The target is a UrcA family protein from Sphingomonas: MNWLGTFGIVVLSYMGADGSAAQNPSNREVRSQVAAVSFDFMAASARNPCDTNSIEARRFRSKNSVRWERIRAALQEQYGDDMAQDLGVVIPEACLDQRATTLSERRKIYEADIQALEKTLGIAGKRP

The starting binder is a nanobody, numbered sequentially along its chain: EVQLVESGGGLVQAGGSLRLSCVASGITFGDFFLAWYRQPPGNERDWVATIFRSGIMYADSVKGRFTVSRDNAKNTLYLQMNSLEPEDTATYYCWDKVDKIWGQGTLVTVSS

Here is the predicted structure of the unmutated complex.
Amino acid sequence: MNWLGTFGIVVLSYMGADGSAAQNPSNREVRSQVAAVSFDFMAASARNPCDTNSIEARRFRSKNSVRWERIRAALQEQYGDDMAQDLGVVIPEACLDQRATTLSERRKIYEADIQALEKTLGIAGKRP
Amino acid sequence: EVQLVESGGGLVQAGGSLRLSCVASGITFGDFFLAWYRQPPGNERDWVATIFRSGIMYADSVKGRFTVSRDNAKNTLYLQMNSLEPEDTATYYCWDKVDKIWGQGTLVTVSS
């Protein structure tokens, strides 16, 4: 286990879906941003994101732990527990995306998307 | 009502082709995290392909034979399946991670 207790970063075998479960359309943009940030964080964690226990991956998660706790708390407060628990959830095959992008490029995408999510949550620029 | 509906499944001979469709109603598909999965008879659901931010990824078993595409005007996700083999026999599902919704599935049977 390489989870630091303050993060919900999990590589899951995400096989089942709720199917016809009721959706809240007003929350859809936030769900999309949470999904994007969760994928980006995994993709940005290391040169090989499938090696979740590498020193590189653990250091990246530790470096981001305070920022992620703030986002999780804001998600929970504004959108409820289910939205907050979605943060960091990716499909199990996502780490296999070894396309030609560099780690540096993946980290720039992550930074842009996490900033957009912070703006949506009204916490942008806090703690600069 | 929010639904994903797959169609285009059927019986096809080995070496043949099929195109599956997944139409969303009640929502508009997002740009990313749309996927195809399949469940062979008596087996677990297997990943086939996903549209990620970085591009479209395919399982090794289908790479080069299957192609995902979409038509935003029709709110439809496609799976073009070429050079079909008997091991491709399965119920095929589309999945939208953002909306947390699965389709009902369409059966593909590939005979030798």

All structures and effects described here are computed predictions, not measurements.

## Round 1

Problem: The binder receives G30→S and F33→K in CDR1, its first binding loop. G30 grazes target R28, while F33 rests against target A35, A36 and F39. What happens?

Solution: The modelled interaction gets much weaker, with no reliable pose. A charged lysine probably suits this nonpolar helical patch poorly, though the serine may contribute.

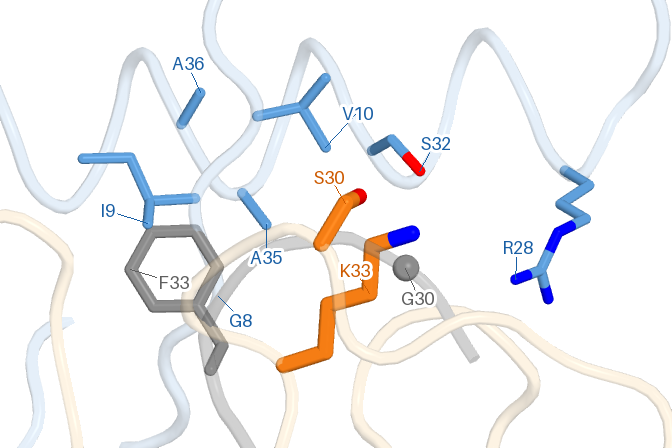
G30→S and F33→K near target R28, A35 and A36, with old side chains gray, new ones orange and target residues blue. Throughout, dashed lines are the polar contacts of just the one model drawn; only those that persist from model to model count as bonds in the text.

## Round 2

Problem: The starting design, still the baseline, takes I27→V and F29→W in CDR1. I27 has no stable target contact, and F29 only brushes target R28. Does affinity change?

Solution: The pair is expected to reduce affinity. V27 reaches target R28, but W29 finds no steady partner. As the pose shifts, binder T28 loses its backbone hydrogen bond to R28, F33 leaves target A36, and F52 trades target I91 for A36. These contacts do not clearly explain the decline.

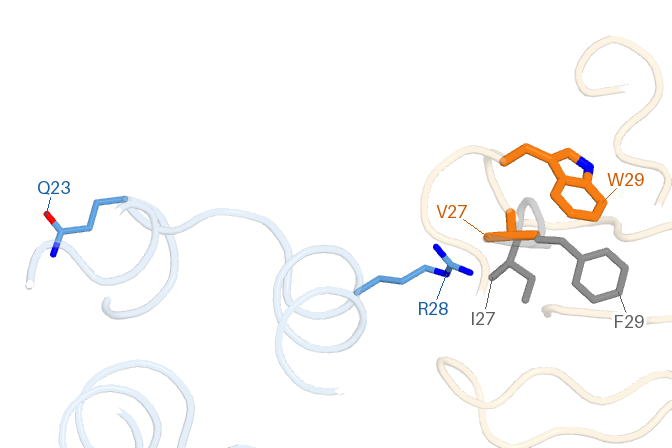
I27→V and F29→W beside target Q23 and R28.

## Round 3

Problem: Binder T28 makes a backbone hydrogen bond with target R28, and F33 covers the nonpolar patch. What follows from T28→Q and F33→S?

Solution: Predicted affinity falls sharply, and placement becomes uncertain. Glutamine can still form backbone bonds, so losing the aromatic ring is the likelier cause.

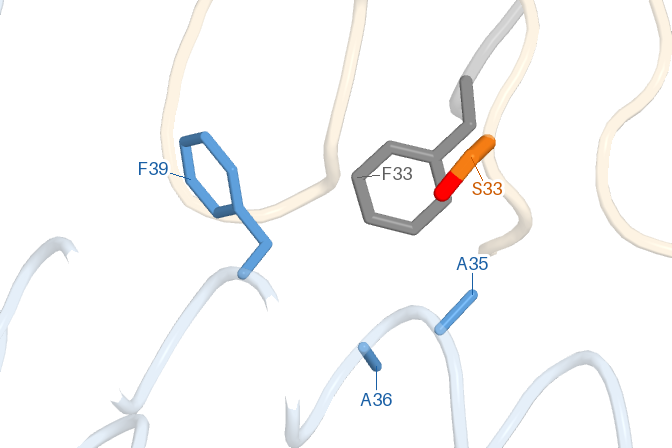
F33→S near target A35, A36 and F39.

## Round 4

Problem: In CDR3, binder D99 forms salt bridges with target R28 and R31, and K100 with target D86. How do D99→Q and K100→N fare?

Solution: They greatly weaken the modelled interaction, leaving no dependable pose. Neutral amides can form hydrogen bonds but probably cannot replace the charge pairing.

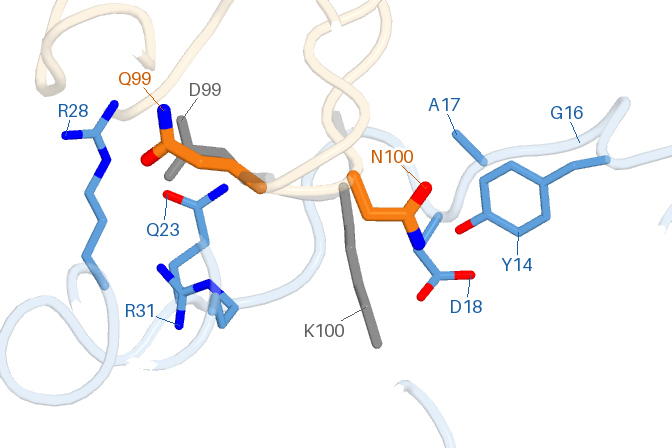
D99→Q and K100→N, overlaid on the baseline pose, near target Q23, R28 and R31.

## Round 5

Problem: Consider F32→Y, F33→P and K97→P. Binder F32 has no steady partner, F33 covers the nonpolar patch, and K97 in CDR3 hydrogen-bonds to the backbone of target V89. What is the effect?

Solution: A large loss of affinity is expected, and the binder is not placed with confidence. The prolines remove the ring and the amine, and may also distort both loops.

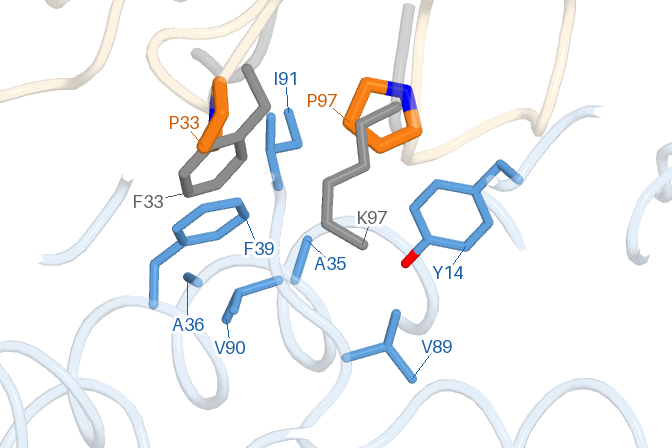
F33→P and K97→P near target A35, F39 and V89.

## Round 6

Problem: Binder S54, in CDR2, hydrogen-bonds to target D97 and touches target R99. What does S54→L do alongside F33→D at the nonpolar patch?

Solution: The modelled interaction becomes far weaker, with no clear pose. Leucine lacks serine's hydroxyl, and burying aspartate against nonpolar residues is costly; either could be responsible.

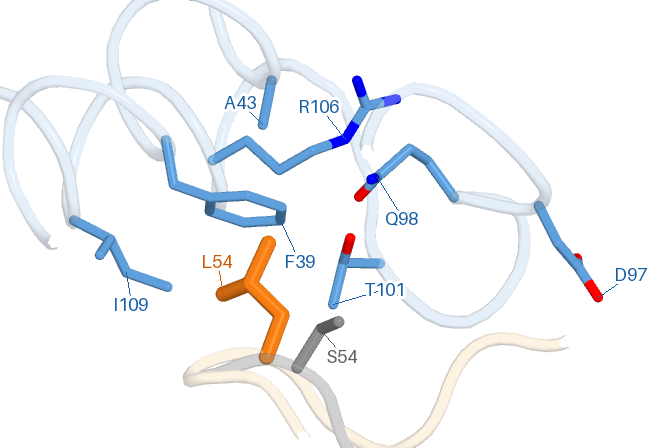
S54→L near target F39, D97 and Q98.

## Round 7

Problem: I27→L alters a binder residue with no stable contact, and D99→A alters the partner of target R28 and R31. How does the design respond?

Solution: Expected affinity drops steeply, and no trustworthy pose emerges. The leucine replacement is conservative, so suspicion falls on the lost negative charge.

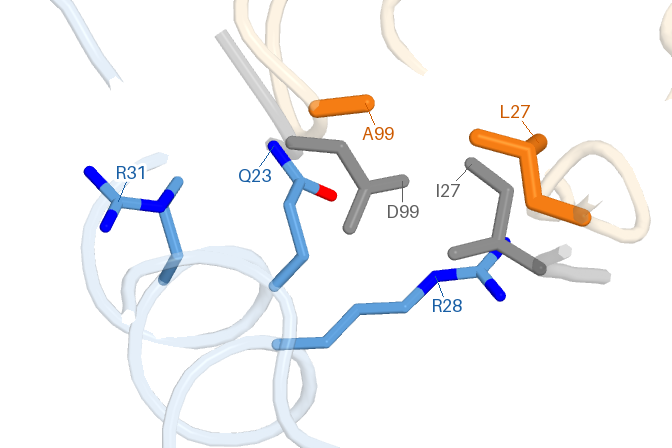
I27→L and D99→A near target Q23, R28 and R31.

## Round 8

Problem: Binder R53, in CDR2, lies against target F39 and forms salt bridges with target D40 and D113. F29 skims target R28. What comes of F29→I and R53→D?

Solution: The modelled interaction gets much weaker and the pose is unresolved. Aspartate would face like charges, plausibly turning attraction into repulsion.

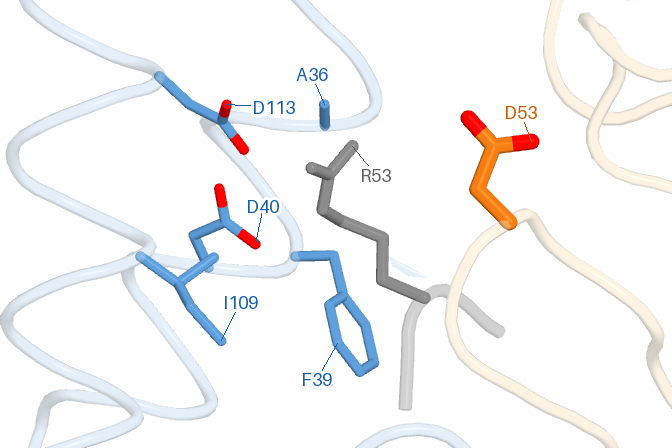
R53→D, overlaid on the baseline pose, near target F39, D40 and D113.

## Round 9

Problem: The replacements are I27→N, R53→N and K100→I. Binder I27 has no steady partner, R53 pairs with target D40 and D113, and K100 with target D86. What is the outcome?

Solution: They are expected to reduce affinity greatly, with no reliable placement. Removing positive charge opposite separate acidic sites is a likely reason.

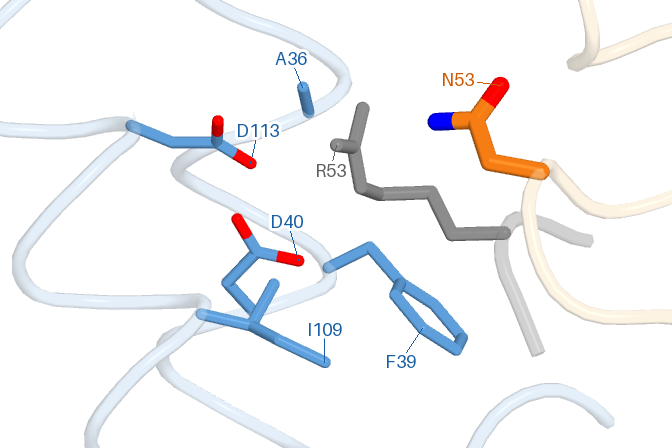
R53→N, overlaid on the baseline pose, near target F39, D40 and D113.

## Round 10

Problem: Binder G30 grazes target R28, R53 pairs with target aspartates, and D99 with target arginines. What do G30→M, R53→G and D99→I produce?

Solution: The result is a far weaker modelled interaction without a settled pose. Neither glycine nor isoleucine can form a salt bridge, probably leaving both charged patches unmatched.

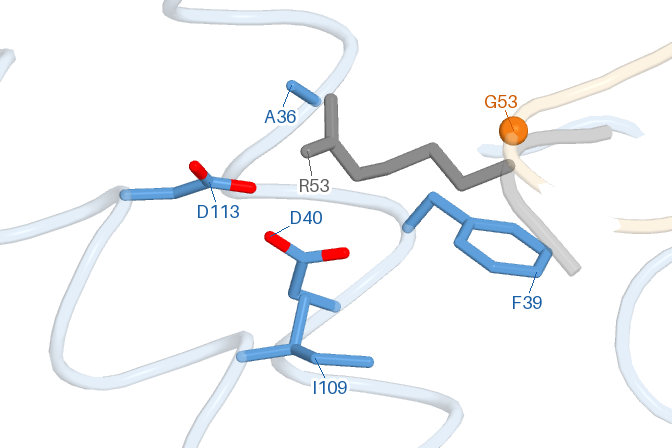
R53→G, overlaid on the baseline pose, near target F39, D40 and D113.

## Round 11

Problem: F33→L changes the binder residue on target A35, A36 and F39, while D96→T changes a CDR3 residue with no stable contact. Which way does affinity move?

Solution: Predicted affinity declines, though less than with the earlier F33 variants, and the pose is uncertain. Leucine may preserve some nonpolar packing, but the threonine's effect cannot be separated.

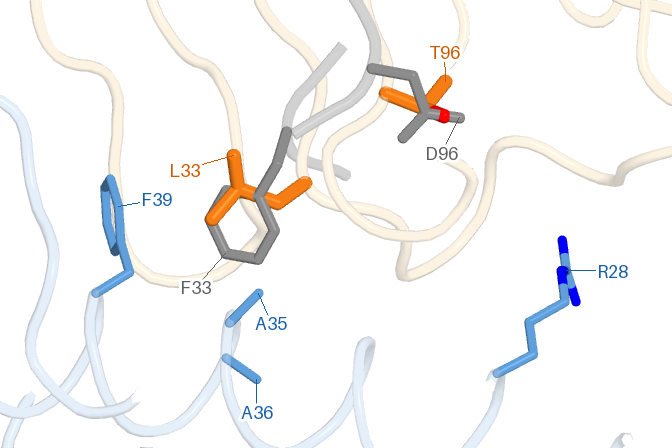
F33→L and D96→T near target R28, A35, A36 and F39.

## Round 12

Problem: Binder S54 contacts target D97 and R99. V98 lies against target R31 and S32, with a backbone hydrogen bond to R31, while I101 has no steady partner. What about S54→R, V98→T and I101→L?

Solution: The modelled interaction gets weaker, with no convincing pose. Arginine might repel target R99, and threonine makes a packing residue more polar.

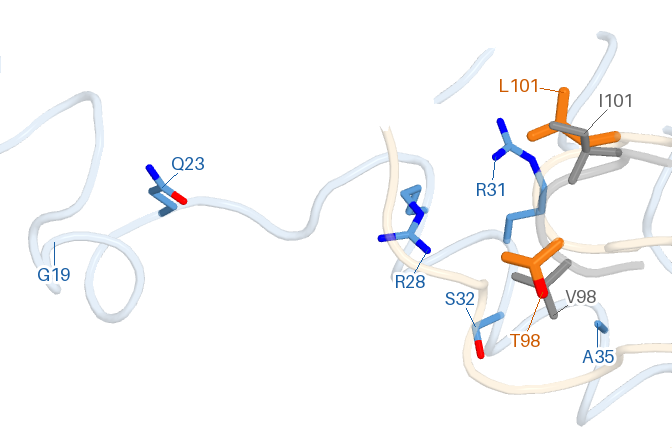
V98→T and I101→L near target R28, R31 and S32.

## Round 13

Problem: Binder R53 contacts target F39, D40 and D113, whereas I101 makes no stable contact. How do R53→H and I101→S perform?

Solution: They are expected to reduce affinity, and placement is unreliable. Histidine is shorter and mostly neutral, so it probably pairs poorly with the aspartates.

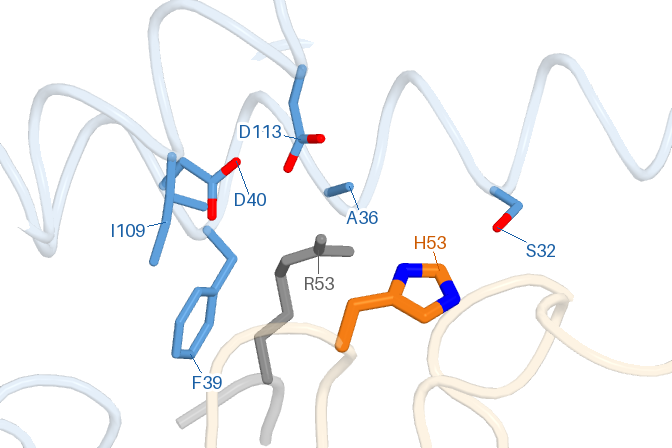
R53→H near target F39, D40 and D113.

## Round 14

Problem: G30→S, at the fringe of target R28, now accompanies R53→V, opposite target D40 and D113. What is the result?

Solution: The modelled interaction weakens greatly, and no pose is dependable. Every R53 replacement tried gives up its positive charge, the likely common cause, although none is tested alone.

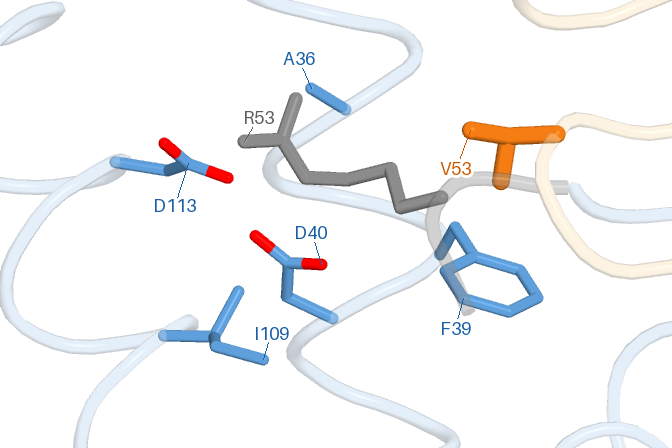
R53→V near target F39, D40 and D113.

## Round 15

Problem: The binder takes G30→D, G55→V and K97→R. G30 brushes target R28, G55 in CDR2 has no steady partner, and K97 hydrogen-bonds to the backbone of target V89. What happens to affinity?

Solution: The combination is expected to enhance affinity greatly and becomes the baseline. R97 keeps the V89 bond, packs against target A35 and V89, and engages target D86 through a backbone hydrogen bond and a salt bridge. Arginine's broad, charged tip plausibly helps, since D30 and V55 make no stable contacts. However, the pose also shifts, bringing binder I27 onto target R28 and M57 onto target F39, so credit remains uncertain.

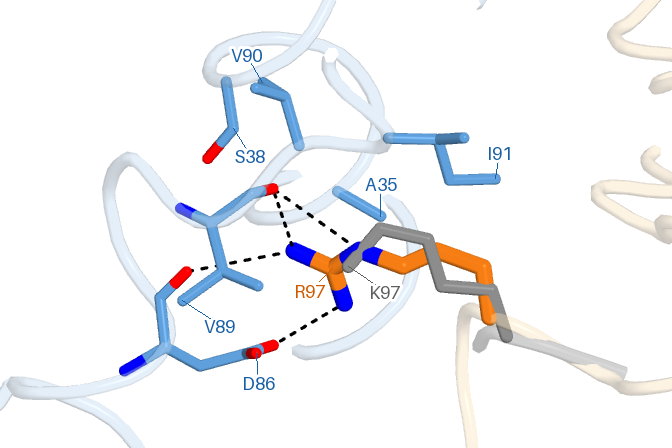
K97→R near target A35, D86 and V89.

## Round 16

Problem: In this baseline, binder I27 rests on target R28 and D31 skims target S32. What do I27→K and D31→L do?

Solution: The modelled interaction gets stronger, and both replacements are carried forward. Neither new residue holds a target contact, so the benefit seems indirect. In the shifted pose, binder D30 gains a salt bridge and backbone hydrogen bond with target R28, and F32 settles on target S32. These may outweigh R97 losing its A35 contact and D86 salt bridge, and binder W95 leaving target I91.

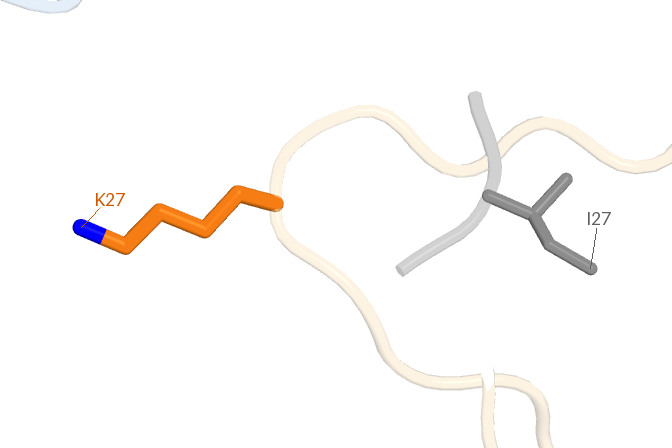
I27→K, with the old binder overlaid on the new pose and no target residue close enough to draw.

## Round 17

Problem: Binder F32 now lies against target S32 and A36, V55 against target R99, and R97 against target I91. How do F32→Y, V55→G and R97→W compare?

Solution: Predicted affinity is much lower. W97 packs against target F39 and I91, but Y32 and G55 hold no contacts, and the pose shift breaks binder D30's bonds to target R28. The added aromatic packing apparently cannot offset these losses.

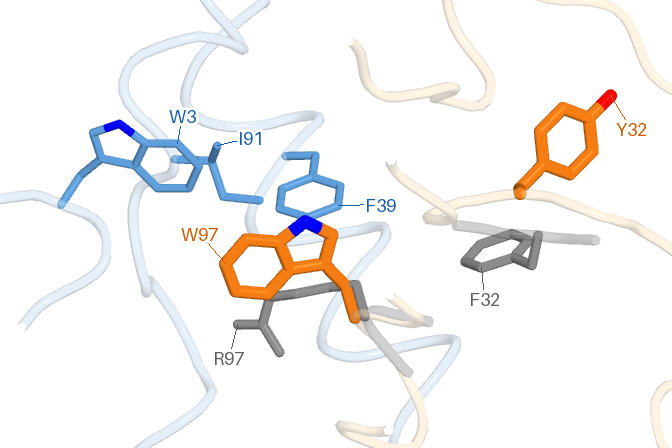
F32→Y and R97→W near target F39 and I91, with the old binder overlaid on the new pose.

## Round 18

Problem: Binder V98 nestles against target R28, R31 and S32, and D99 forms salt bridges with both arginines. What follows from V98→H and D99→Y?

Solution: The modelled interaction gets far weaker, with no reliable pose. The rings may crowd the helix, and the negative charge is lost, as in every D99 variant tried.

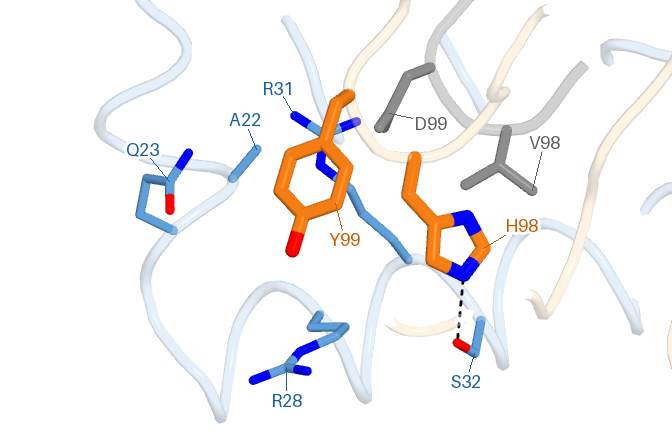
V98→H and D99→Y near target R28, R31 and S32.

## What the predictions favor

The best design comes from round 16 and carries I27→K, G30→D, D31→L, G55→V and K97→R. Its interface is confidently modelled, and its expected affinity is far above the starting design's.

Final sequence: EVQLVESGGGLVQAGGSLRLSCVASGKTFDLFFLAWYRQPPGNERDWVATIFRSVIMYADSVKGRFTVSRDNAKNTLYLQMNSLEPEDTATYYCWDRVDKIWGQGTLVTVSS

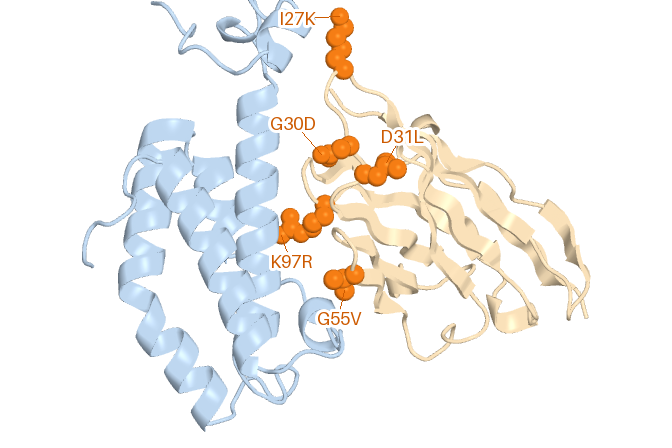
The final complex, with the target pale blue, the binder pale orange and side chains that differ from the start as orange spheres.

The predictions favor nonpolar packing flanked by matched charges, although no replacement is tested alone. Aromatic binder residues F32, F33 and F52 cover the target surface formed by S32, A35, A36, F39 and I91. Compact V98 fits against the helix, while W47, T50, V55 and M57 meet the target stretch from E93 to R99.

Acidic side chains suit target R28 and R31: binder D99 pairs with both, and D30 and D96 with R28. Basic side chains suit the target's aspartates, with binder R53 at D113 and K100 at D86. Arginine at binder position 97 and valine at 55 accompany the largest predicted gain.

The predictions argue against replacing binder F33, especially with polar residues or proline, against removing the charge at 53, 99 or 100, and, more tentatively, against bulky rings at 97 to 99.